# Editing a minibinder against a bacterial DUF2147 protein

The binder covered a surface of strands and loops on a bacterial DUF2147 domain-containing protein. The strands presented a mixture of charged, polar and nonpolar side chains, and beside them lay a loop rich in leucine and isoleucine.

Target sequence: MRNFLTTIVLVLAVSLSAHAQSIVGKWKTIDDSTGKEKSIVEIYEKDGKYYGQVKKLLNPSKPNPKCDNCEGDEKGKPIEGLVIIKDLQKKGSEYTGGKITDPESGKQYKCTVKLNGKDKLDVRGYIGLSLIGRTQTWKKAD

Starting binder, 64 residues: SFLQEFIAWAELNPPDNRASLQITINKLKESRRRAIAGGAPEAEIRYLERLIRESKDLRNASLV

Predicted structure:
Amino acid sequence: MRNFLTTIVLVLAVSLSAHAQSIVGKWKTIDDSTGKEKSIVEIYEKDGKYYGQVKKLLNPSKPNPKCDNCEGDEKGKPIEGLVIIKDLQKKGSEYTGGKITDPESGKQYKCTVKLNGKDKLDVRGYIGLSLIGRTQTWKKAD
Amino acid sequence: SFLQEFIAWAELNPPDNRASLQITINKLKESRRRAIAGGAPEAEIRYLERLIRESKDLRNASLV
């Protein structure tokens, strides 16, 4: 009975460790030109796809900035609360097939996201087949 | 084509940040100038112009 219980505990612990890797959670976004933290974005899963919502702007240049150039029903909406990452799909170690919106310009780019160690996230916006792109590294929020 | 030459170059020189993206933009501008001088089809020239415009937008994007 003791050996059987020890074996079950070890198997359960290994199984729990194998499920630890995900982009889901809150991330501090980093301006790749200044190194400053700009916002908190929460990544969540819905119906097998992954999304990123702006939860907080850390140092906005004006009160309650809006997505004036966004398309459709997002036009004129506050940037806080906006879903800026849409439709990512997990493909191995990468999350691809999604889009990222720049809230200042309202423009969208193709997007890939990848874990960078335990506490960082590489977010790449690009045009074409990833040939022309730019990558930001975000940090896990507390 | 001049677009194909740019694509081959870009595959070997993928940009990662604003500075390297500016290098890519400069290469696109060179490809456009050569395409015009070489009498490339108008569709190719307009596609290069679109890539330049979109690359500048991405370089300037805050991305939150």

All structures and binding outcomes here were computed, and none was tested by experiment.

The binder's first and third helices met the target's nonpolar loop at Ile127, Leu131 and Ile132. The loop after helix 1 ran alongside target Thr135, while the C-terminal tail lay across target Asp102, Tyr109 and Gln136. Each variant was made from, and compared with, the best design up to that point, called the template.

## A10K + L51I

For the A10K + L51I variant, predicted binding stayed about the same. Lys10 in helix 1 rested against target Leu131, which alanine had only grazed, while Ile51 in helix 3 remained at the fringe of the interface. The added contact brought no evident benefit, and the starting design remained the template.

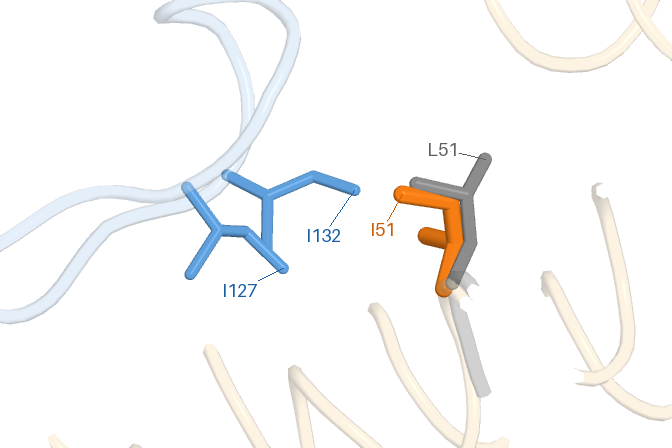
L51I beside target Ile127 and Ile132, with the old side chain gray, the new one orange and target residues blue. Each close-up shows one of several predicted models, with close polar atoms joined by dashes; the text counts only contacts that most of the models share.

## L58M + A61R + V64Q

When the binder took on L58M + A61R + V64Q, the predicted result was a large loss of binding. The variant could not be placed reliably on the target. In the template, Leu58 in helix 3 had lain against target Tyr109, and the tail's Ala61 against Asp102. Binder Val64 had occupied a nonpolar patch of target Val54, Ile84 and Pro103. Polar glutamine may have suited that patch poorly, but any of the edits could have been responsible.

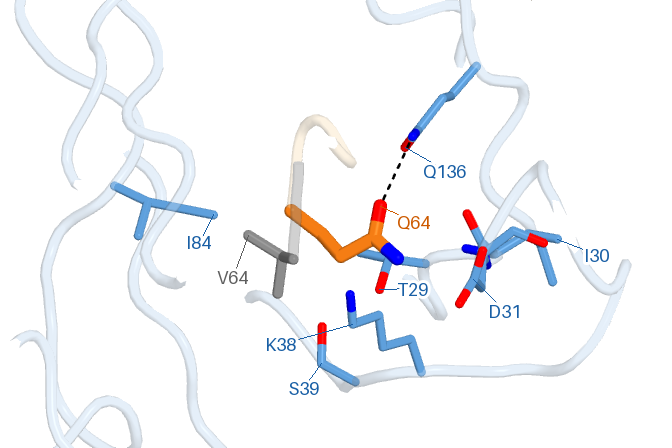
V64Q with target residues including Thr29, Lys38, Ile84 and Gln136.

## R18A + L51V

The prediction for R18A + L51V was essentially unaffected binding. Arg18 in helix 2 had hydrogen-bonded to target Ser33 while sitting near the positive charge of target Arg134. Alanine removed both the bond and the repulsion, which may have offset each other. Val51 stayed marginal.

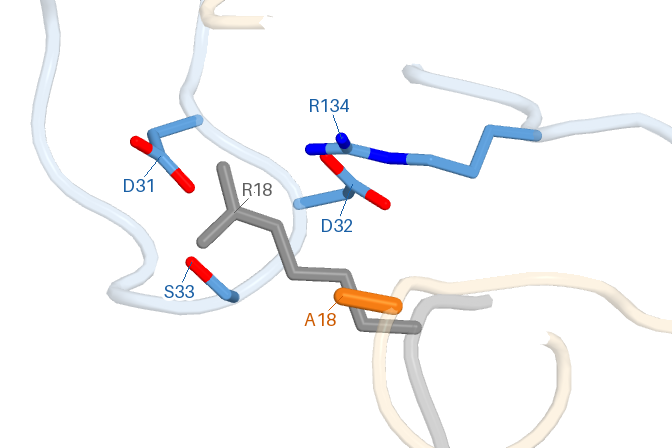
R18A near target Asp32, Ser33 and Arg134.

## Y47E

Y47E left the binder's modelled hold on the target about as it was. Neither tyrosine nor glutamate at this helix 3 position made a lasting target contact, which probably explained why such different chemistry mattered so little.

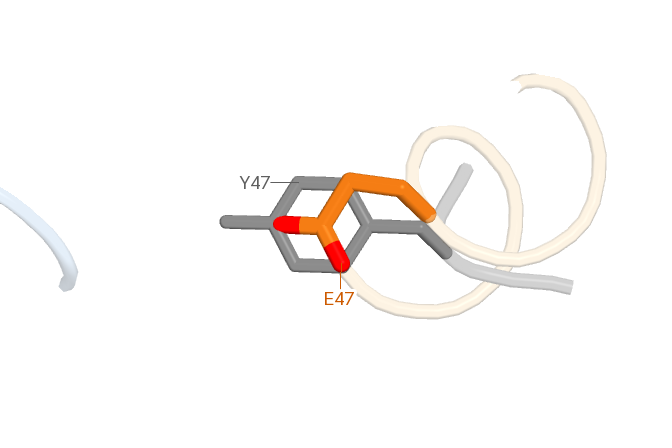
Y47E, with no target residue near enough to draw.

## L28I + S55T

For the L28I + S55T variant, predicted binding improved. Ser55 in helix 3 had only skimmed the nonpolar loop, whereas Thr55 settled against target Ile132, as did binder Leu58. Position 28 in helix 2 lost its faint contact with that residue. Threonine's extra methyl group was a plausible source of the gain, although the edits were not tested separately. Both entered the template.

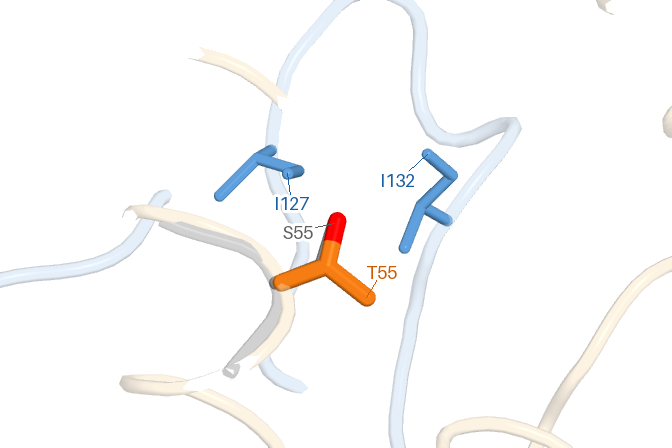
S55T beside target Ile127 and Ile132.

## R18K

Giving the binder R18K produced no real change in computed binding. Lysine lost the hydrogen bond to target Ser33 but still lay against Ser33 and the like-charged Arg134. That bond again appeared dispensable, and the template kept arginine.

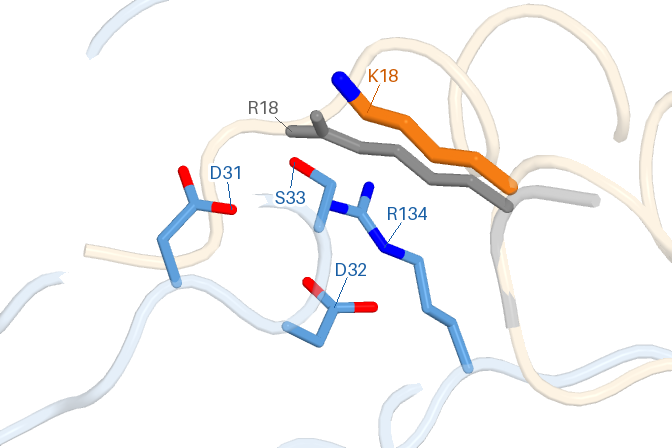
R18K near target Asp32, Ser33 and Arg134.

## D16N + L63V

The verdict on D16N + L63V was similar predicted binding. Neutral Asn16 gave up the binder loop's salt bridge to target Arg124 but preserved its hydrogen bonds to Thr135. In the tail, the shorter Val63 lost contact with target Tyr109 and Arg134, stayed against Gln136 and gained a backbone hydrogen bond to Lys38, perhaps in compensation. Neither edit was kept.

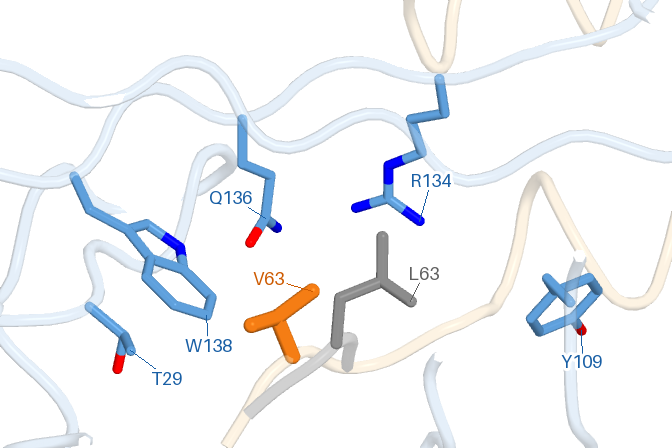
L63V with target Tyr109, Arg134 and Gln136.

## E54A + L58V

E54A + L58V left the predicted hold much looser than the template's. Position 54 in helix 3 only brushed target Ile127 before and after. Leu58 had been more deeply engaged, and valine lost its backbone hydrogen bond to target Tyr109 and its packing against Ile132 and Arg134, though it picked up Ile127. A shorter, beta-branched side chain probably fitted this helical site poorly, but E54A could also have contributed.

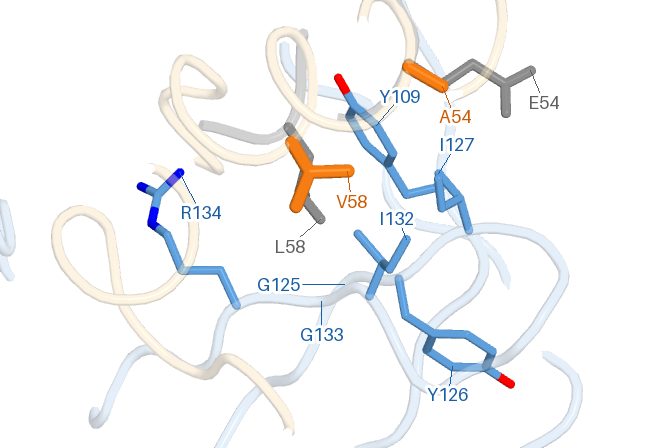
E54A + L58V with target Tyr109, Ile127, Ile132 and Arg134.

## A10S + A61L

For the A10S + A61L variant, modelled binding deteriorated. In this template Ala10 had rested on target Leu131, and polar serine weakened that nonpolar contact. Leu61 kept alanine's partners, target Asp102, Tyr109 and Arg134, while neighbouring binder Ser62 traded a hydrogen bond to target Gln136 for one to Lys38. Either polarity in helix 1 or bulk in the tail might have caused the loss.

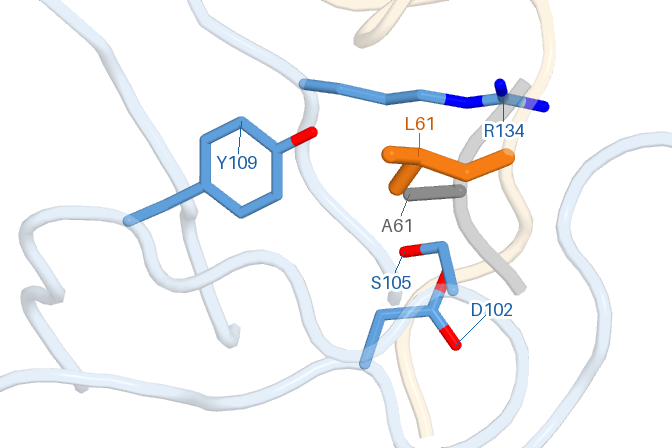
A61L near target Asp102, Tyr109 and Arg134.

## A10L + R18K + L63F

When the binder took on A10L + R18K + L63F, the result was an improvement in predicted binding. Leu10 reached target Ile132 as well as Leu131, although binder Phe6 lost its contact with Ile132. Phe63 added packing against target Ile100 and Asp102, with backbone hydrogen bonds to Lys38 and Asp102. Since R18K alone had been neutral, the larger nonpolar side chains were the likelier contributors. All three edits were carried forward.

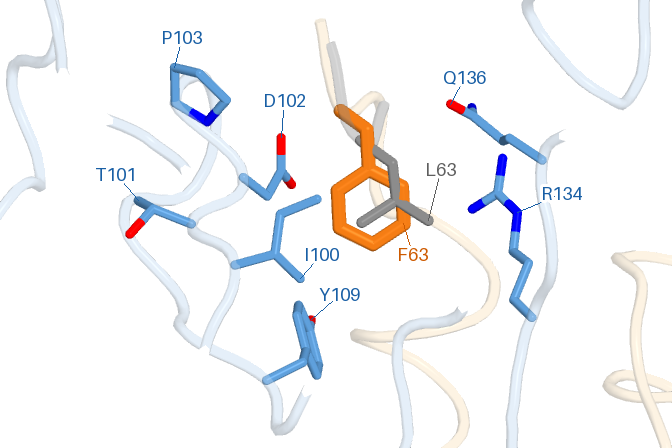
L63F with target Ile100, Asp102, Tyr109 and Gln136.

## R59K

The computed outcome of R59K was unaffected binding. This residue at the end of helix 3 hydrogen-bonded to target Arg134 through its backbone, which lysine could supply equally well. The template did not change.

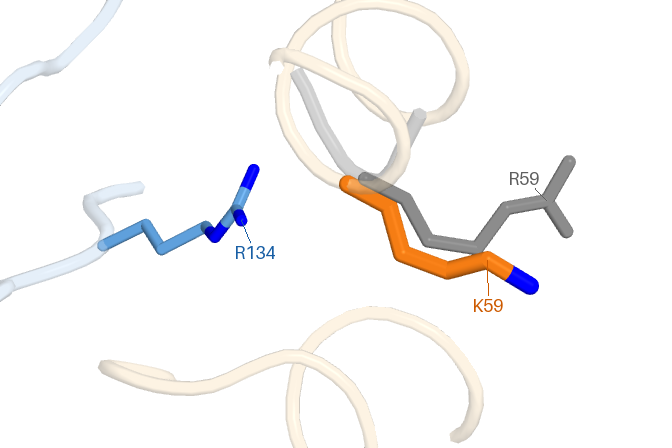
R59K beside target Arg134.

## P14L + E54L + F63K

P14L + E54L + F63K left the expected hold far looser. No dependable bound arrangement emerged, so the new contacts were unknown. Binder Pro14 and Glu54 had been peripheral, whereas Phe63 had nestled against target Ile100 and Tyr109. Placing a charge there may have been costly, as may freeing the binder loop from proline's constraint.

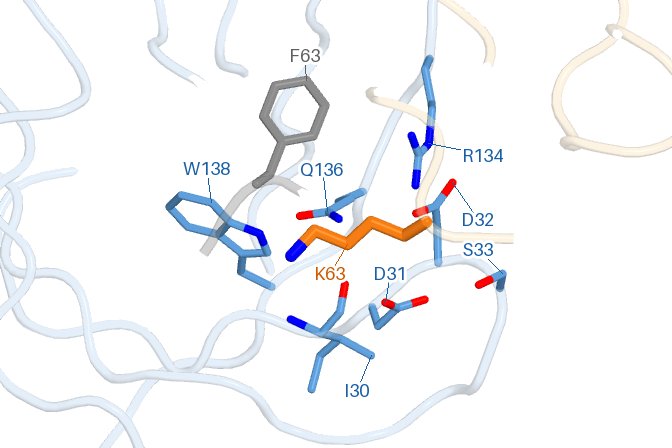
F63K laid onto the earlier design's pose, near target Asp31, Arg134, Gln136 and Trp138.

## L21Y + T24L + F63M

For the L21Y + T24L + F63M variant, predicted binding deteriorated sharply. In helix 2, Tyr21 gained a hydrogen bond to the backbone of target Gly133, and Leu24 pressed against Ile132. However, binder Asp16 lost its salt bridge to target Arg124 and its backbone pairing with Thr135, and Met63 retained only Tyr109 among phenylalanine's target partners. The bulkier helix may have displaced the binder loop while the tail also loosened.

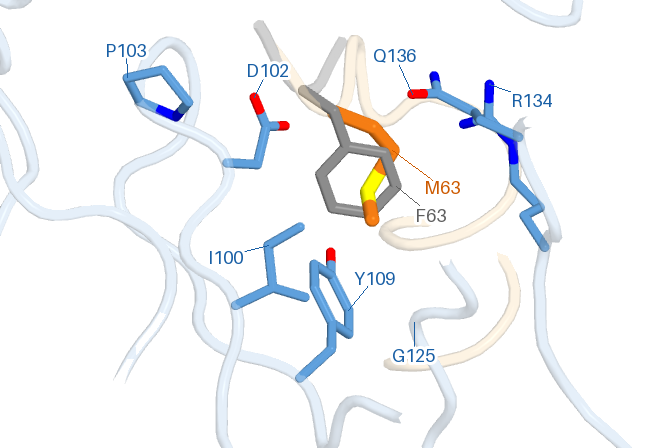
F63M with target Ile100, Asp102, Tyr109 and Gln136.

## N26D + R59K

Introducing N26D + R59K made no appreciable difference to modelled binding. Position 26 in helix 2 had no persistent target partner as either residue, and Lys59 preserved the backbone bond to target Arg134. Neither edit was adopted.

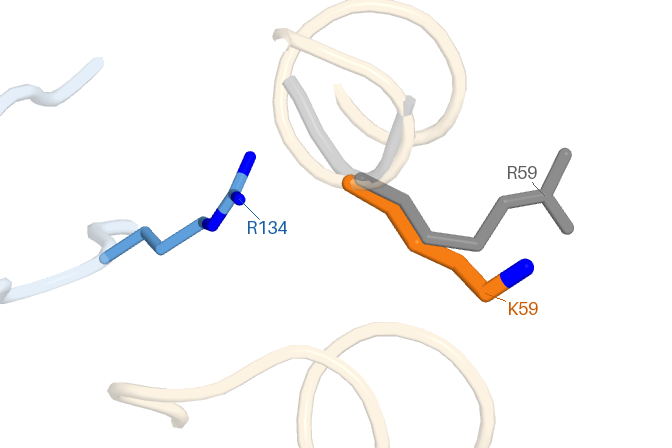
R59K with target Arg134 alongside.

## L10A + F63A

The prediction for L10A + F63A was poorer binding. Ala10 no longer reached target Leu131 or Ile132. Ala63 touched target Asp31 and kept the backbone bond to Lys38, but gave up the ring's packing partners. Binder Phe6 and Thr24 gained contact with target Ile132, apparently too little to replace the lost nonpolar surface.

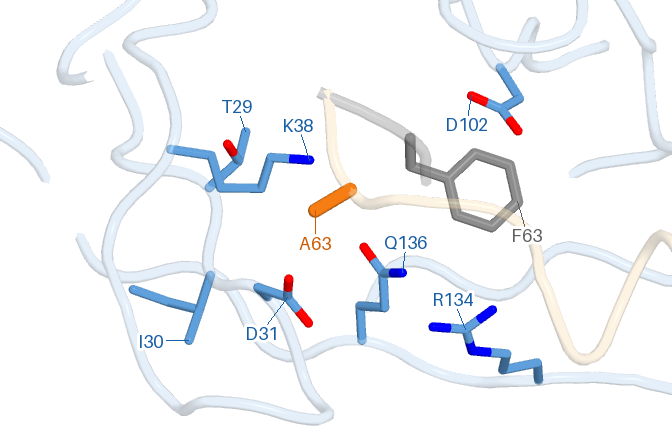
F63A near target Asp31, Lys38, Asp102 and Gln136.

## D57I

D57I left the predicted hold looser than the template's. Asp57 in helix 3 had formed a salt bridge with target Lys107 and a backbone hydrogen bond to Tyr109. Isoleucine still touched Lys107 but made neither bond, suggesting that nonpolar contact could not replace a complementary charge here.

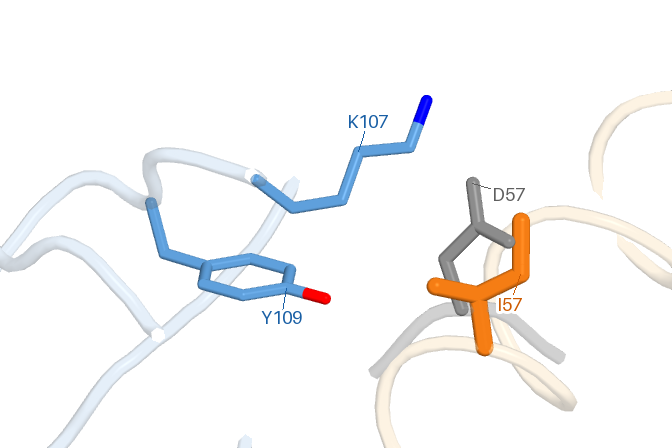
D57I beside target Lys107 and Tyr109.

## P15A

For the P15A variant, predicted binding improved greatly. Pro15 in the binder loop had simply leaned on target Ile132. Ala15 instead formed backbone-to-backbone hydrogen bonds with target Leu131 and Gly133, and its backbone also bonded to Arg124. Proline lacks an amide hydrogen and restricts backbone geometry, so alanine probably allowed the chains to pair more closely. Binder Phe6, Leu10 and Pro14 also gained contacts with the target's nonpolar loop. This variant became the template.

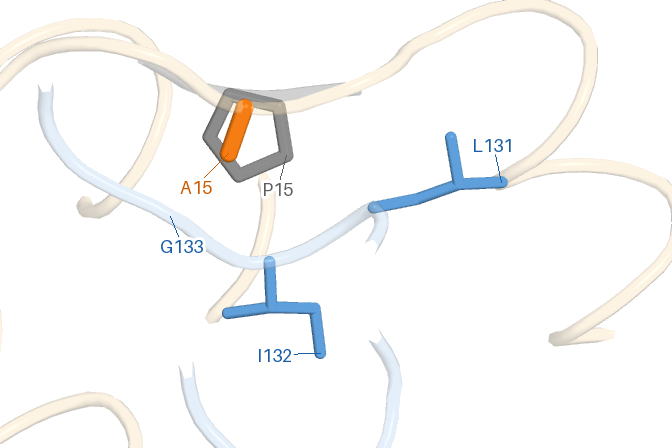
P15A beside target Leu131, Ile132 and Gly133.

## R59K + F63L

When the binder took on R59K + F63L, computed binding was about unchanged. Lys59 kept its backbone bond to target Arg134. Leu63 lay against target Arg134 and Gln136, losing phenylalanine's other contacts, while binder Ala61 gained contact with target Tyr109. The contacts did not fully explain this tolerance, and the template was retained.

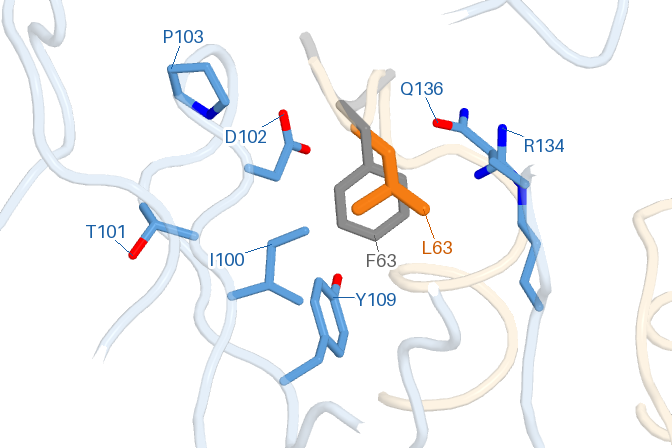
F63L with target Ile100, Tyr109, Arg134 and Gln136.

## The resulting design and the target's preferences

The best design overall was the P15A variant, which carried A10L + P15A + R18K + L28I + S55T + L63F relative to the start. Its interface was modelled with confidence, and its predicted binding was far better than the starting binder's.

Final sequence: SFLQEFIAWLELNPADNKASLQITINKIKESRRRAIAGGAPEAEIRYLERLIRETKDLRNASFV

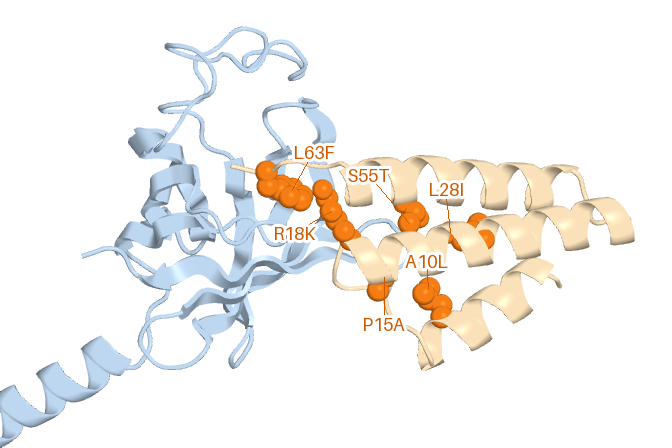
The whole final complex, with the target pale blue, the binder pale orange and side chains that differ from the start as orange spheres.

The predictions most clearly favored a binder loop able to pair its backbone with target Leu131, Gly133 and Thr135, through Asp16 and an alanine rather than proline at position 15. They also favored aspartate at binder position 57, opposite target Lys107.

Combined edits gave less certain support for Leu10 and Thr55 against the target's nonpolar loop, Leu58 against target Tyr109, a small residue at 61 and a nonpolar one at 64. Binder position 63 accommodated phenylalanine or leucine, and valine in an earlier template, whereas variants containing lysine, methionine or alanine there fared worse. Binder positions 18, 26, 47, 51 and 59 tolerated the substitutions tried.

The predictions argued against replacing Asp57 with a nonpolar residue and, more tentatively, against shortening Leu58, enlarging positions 21 and 24, or putting charged or polar groups in place of the tail's nonpolar side chains.